The target was a PqqD family protein from Thermaceae, possibly a single domain of it, and the binder was an antibody Fv.

Target sequence: MYRAAKGLIETDLGEEMVLLNPLNSQMYSLNRTGRIVWQNLADPRRAEQELTRSYGLAPGQAEADIQRVLEQLLSRNLIEDV

Starting heavy and light chains: VH: EVQLQESGPGLVKPSETLSLTCTVSGDLRGLYFWNWIRQPPGRALEWMGYIRSSGGTSYSLSLRSRITISRDTSKNQYSLRLSSVTAADTAMYYCALMRYTSRAPDYWGQGTTVTVSS VL: DIVLTQSPSSLSASVGDRVTITCRASESLFSNNLNFLHWFQQKPGKAPKLLIYLASRLQSGVPSRFSGSGSGTDFTLTISSLQPEDFATYYCQQSVDGTVTFGQGTKLEIK

The site covered target helices at P44–E48 and P59–S75, nearby loops, and strands at both ends of the chain, including Y2 and D81. Numbering is sequential along each chain. All structures were modeled, so every effect on binding is a prediction rather than a measurement.

## Heavy S53T

Heavy S53T, in CDR-H2, lowered predicted affinity. The serine had only grazed target E63, and the threonine design could not be placed reliably. The added methyl may have crowded the loop, but the contacts did not establish a cause.

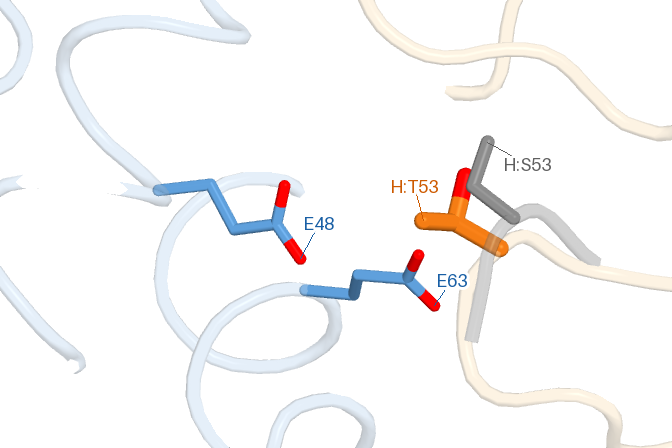
Heavy S53T is overlaid on the parent pose near target E48 and E63, with the old side chain gray, the new one orange and target residues blue. The close-ups each come from a single predicted structure, whose polar contacts are dashed; the description keeps to bonds found in a majority of the models.

## Heavy R29K

With heavy R29K in CDR-H1, predicted affinity was about the same. Arginine had rested against target D43, whereas lysine brushed A42, D43 and R45. Keeping the positive charge may have been enough here. The parent sequence was retained.

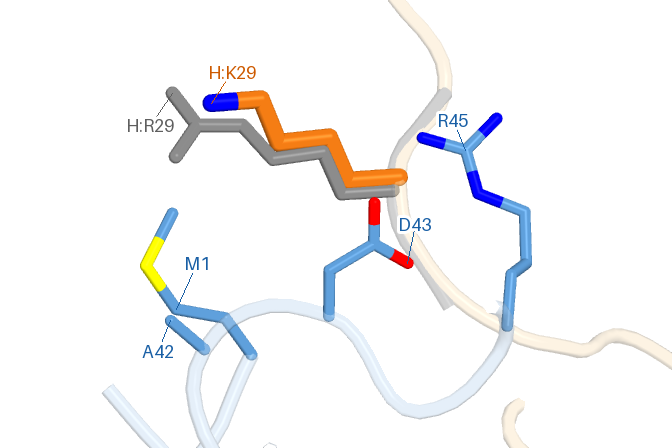
Heavy R29K is shown with target M1, A42, D43 and R45.

## Heavy R99G

Heavy R99G, in CDR-H3, made predicted affinity far lower. Arginine had packed against target D81, formed a salt bridge with it and hydrogen-bonded to the V82 backbone. Glycine offers neither reach nor charge, which probably explained the lack of a dependable pose.

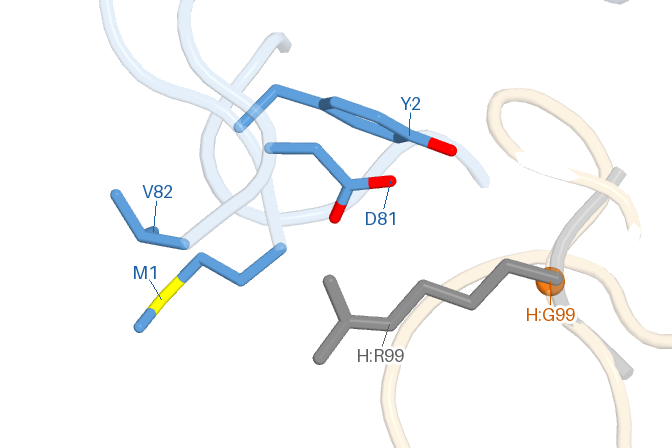
Heavy R99G is overlaid on the parent pose near target M1, Y2, D81 and V82.

## Heavy Y100M

Predicted affinity was higher with heavy Y100M in CDR-H3. Methionine gave up tyrosine's hydrogen bond to target E63 but kept the packing on E63 and Q67 and the backbone hydrogen bond to Q67. Light R57 also gained a hydrogen bond to the target L74 backbone. A flexible, nonpolar side chain may have fitted the helix better than a rigid ring. This design became the parent sequence.

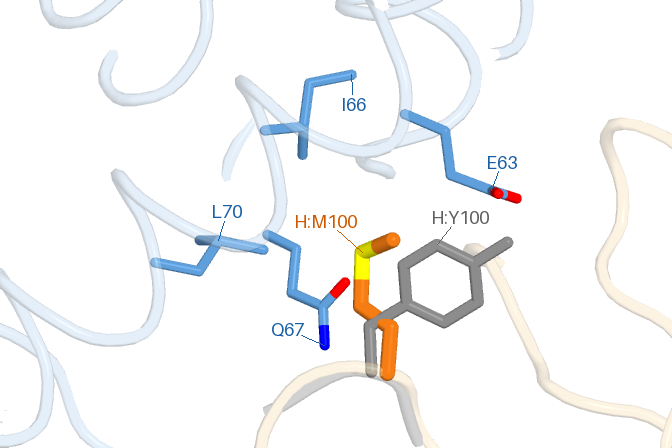
Heavy Y100M is shown with target E63, I66, Q67 and L70.

## Heavy T101G

Heavy T101G, at the next position, gave far higher predicted affinity. Threonine had hydrogen-bonded to target Y2 and packed against Y2 and L70, while glycine bonded to Q67 through its backbone, replacing heavy M100 in that role. The backbones of heavy M100 and S102 now bonded to target Y2, and heavy R99 packed against it, although heavy R52 lost its salt bridge to target E63. Removing the side chain apparently let the loop settle closer. The swap was carried forward.

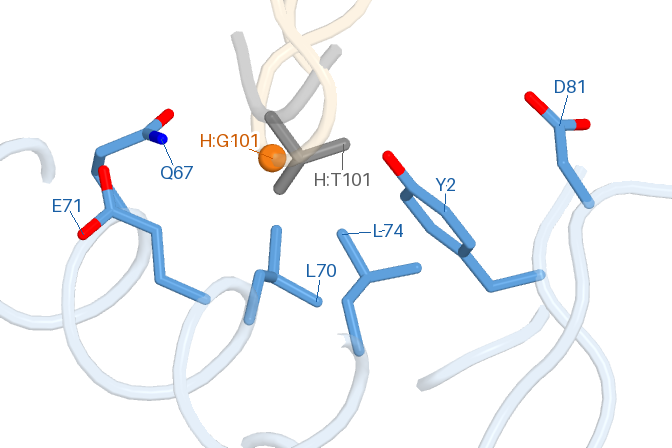
Heavy T101G is shown with target Y2, Q67, L70, E71, L74 and D81.

## Heavy M100S/light N32Y

Combining heavy M100S with light N32Y, in CDR-L1, left predicted affinity far lower. Methionine had packed against target E63, I66 and Q67 and bonded to Y2 through its backbone, whereas serine made only glancing contacts. The light tyrosine packed on target E71 without asparagine's hydrogen bond. Either loss could have mattered.

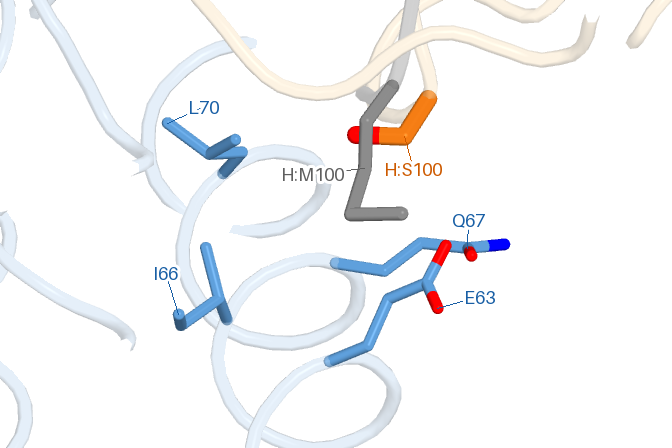
Heavy M100S is shown with target E63, I66, Q67 and L70.

## Heavy L31W/S54N

Heavy L31W/S54N, spanning CDR-H1 and CDR-H2, had lower predicted affinity. Tryptophan kept leucine's packing on target P44, E48 and I66 but traded R45 for E63, and heavy G30 lost its backbone bond to target D43. Asparagine rested on target G60, abandoning serine's packing on P59 and hydrogen bonds to E63. Added bulk may have displaced either loop.

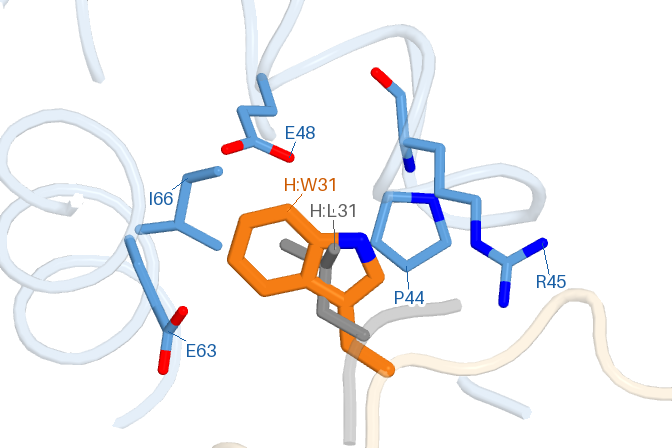
Heavy L31W is shown with target P44, R45, E48, E63 and I66.

## Light R57V

Predicted affinity was far lower after light R57V in CDR-L2. Arginine had hydrogen-bonded to the target L74 backbone, while the short, nonpolar valine made no lasting contact. Heavy G101 and S102 also lost their backbone bonds to target Q67 and Y2, suggesting that the arginine had steadied the wider interface.

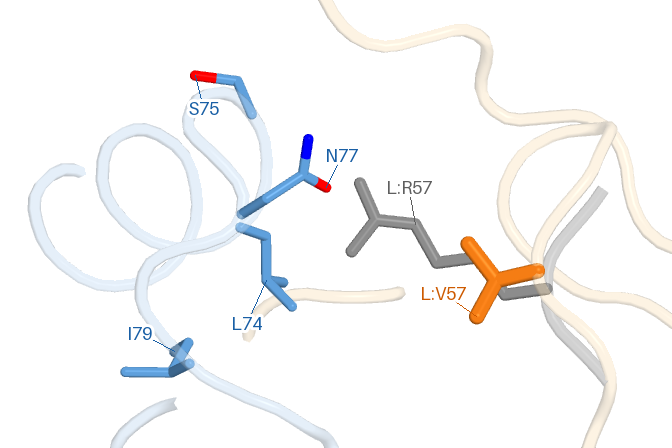
Light R57V is shown with target L74, S75, N77 and I79.

## Light L34Y

Light L34Y, in CDR-L1, brought far lower predicted affinity. Leucine had nestled against target E71, L74 and S75, but modeling found no convincing pose with tyrosine. The larger ring may not have fitted this end of the helix.

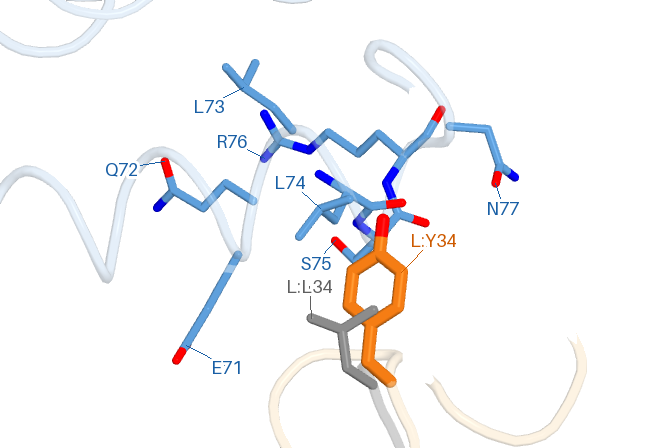
Light L34Y is overlaid on the parent pose near target E71 through N77.

## Heavy M100Y/G101S

For heavy M100Y/G101S, predicted affinity was far lower. Tyrosine regained its hydrogen bond to target E63 but lacked methionine's I66 packing. Serine bonded to target Y2 and packed on Y2, L70 and L74, replacing glycine's backbone bond to Q67. The backbone bonds from heavy 100 and 102 to target Y2 disappeared. The loop seemed to return to its starting arrangement, though neither swap was isolated.

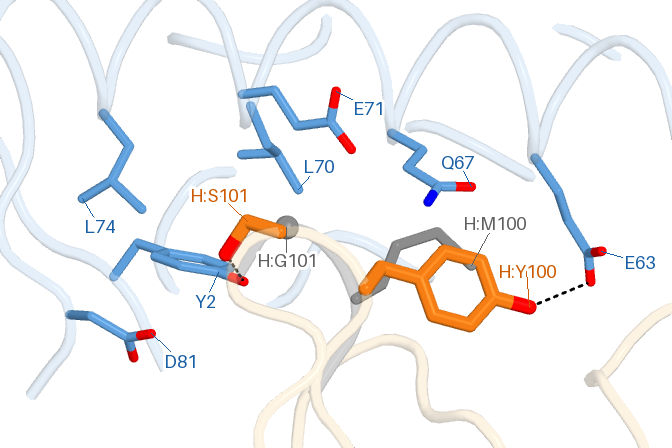
Heavy M100Y/G101S is shown with target Y2, E63, Q67, L70, E71, L74 and D81.

## Heavy S54K/R99H

Heavy S54K/R99H resulted in far lower predicted affinity and no trustworthy pose. Lysine replaced the small serine that had bonded to target E63, and the shorter, mostly neutral histidine replaced the arginine paired with target D81. Losing that salt bridge would fit the heavy R99G result, but the lysine could also have contributed.

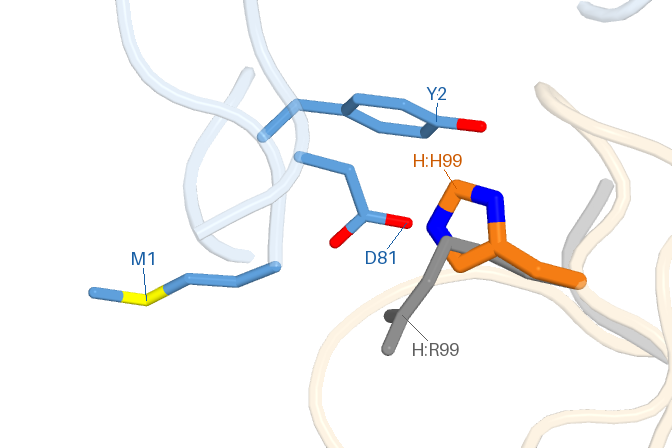
Heavy R99H is overlaid on the parent pose near target M1, Y2 and D81.

## Heavy G101R

With heavy G101R, predicted affinity was far lower. Glycine had bonded to target Q67 through its backbone, and the arginine design yielded no reliable pose. As the threonine comparison suggested, there was probably little room for a side chain here.

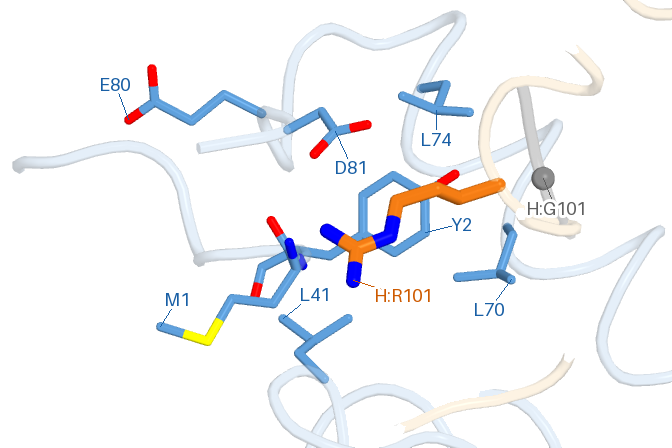
Heavy G101R is overlaid on the parent pose near target M1, Y2, L41, L70, L74, E80 and D81.

## Heavy R29K/P105A

Heavy R29K/P105A gave higher predicted affinity and became the parent sequence. Lysine packed on target D43 as arginine had, and neither proline nor alanine at heavy 105, in CDR-H3, held a target contact. The contacts therefore did not explain the gain. R29K had been neutral on an earlier parent, hinting at a benefit from freeing the loop of proline, but P105A was never tried alone.

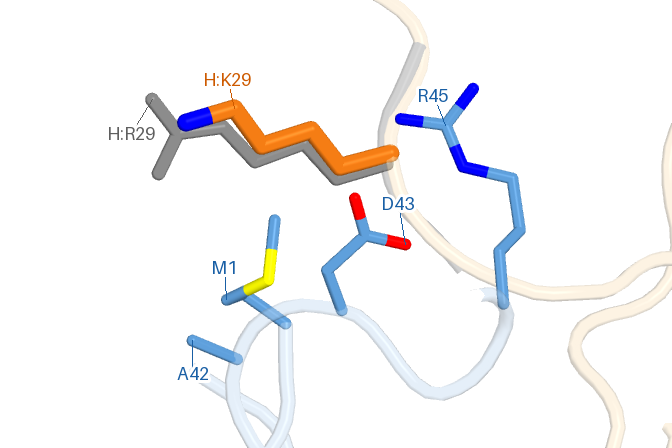
Heavy R29K is shown with target M1, A42, D43 and R45.

## Light L34D

Predicted affinity was far lower with light L34D. Aspartate still touched target S75 and bonded to its backbone, but lost leucine's packing on E71 and L74. It also brought a negative charge near E71. Together with the tyrosine result, this suggested a preference for a medium-sized nonpolar side chain.

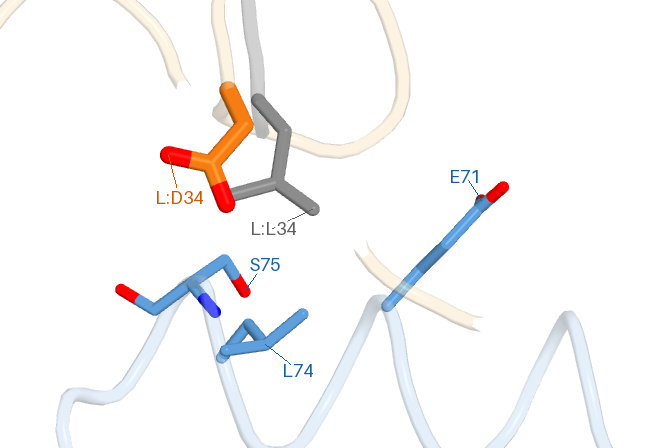
Light L34D is shown with target E71, L74 and S75.

## Light N33K

Light N33K, in CDR-L1, left predicted affinity essentially unchanged. Both side chains only skimmed target S75, so the added charge seemed to find no partner. The parent sequence was kept.

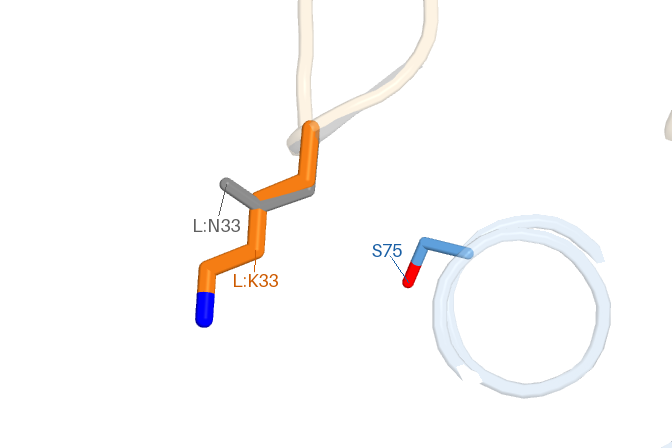
Light N33K is shown with target S75.

## The final design

The best design carried heavy R29K/Y100M/T101G/P105A and the original light chain. Its predicted affinity was far higher than the starting design's, and its interface was modeled with confidence.

Final sequences: VH: EVQLQESGPGLVKPSETLSLTCTVSGDLKGLYFWNWIRQPPGRALEWMGYIRSSGGTSYSLSLRSRITISRDTSKNQYSLRLSSVTAADTAMYYCALMRMGSRAADYWGQGTTVTVSS VL: DIVLTQSPSSLSASVGDRVTITCRASESLFSNNLNFLHWFQQKPGKAPKLLIYLASRLQSGVPSRFSGSGSGTDFTLTISSLQPEDFATYYCQQSVDGTVTFGQGTKLEIK

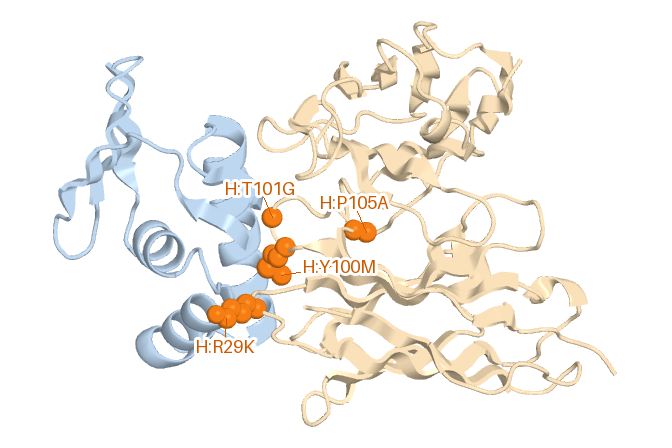
The final complex shows the target in pale blue, the binder in pale orange and the changed side chains as orange spheres.

## What the target favored

The predictions favored a close-fitting CDR-H3: arginine at heavy 99 to pair with target D81, flexible methionine at heavy 100 against target E63, I66, Q67 and L70, and glycine at heavy 101, which apparently let the loop backbone bond to target Y2 and Q67. On the light chain, they favored leucine at 34 against target E71, L74 and S75, and arginine at 57 reaching the L74 backbone.

Serine was preferred to threonine at heavy 53. Evidence for heavy L31, S54 and A105 and light N32 came only from paired swaps, while heavy 29 and light 33 tolerated lysine. The predictions argued against a side chain at heavy 101, removing either key arginine, and an aromatic or acidic residue at light 34.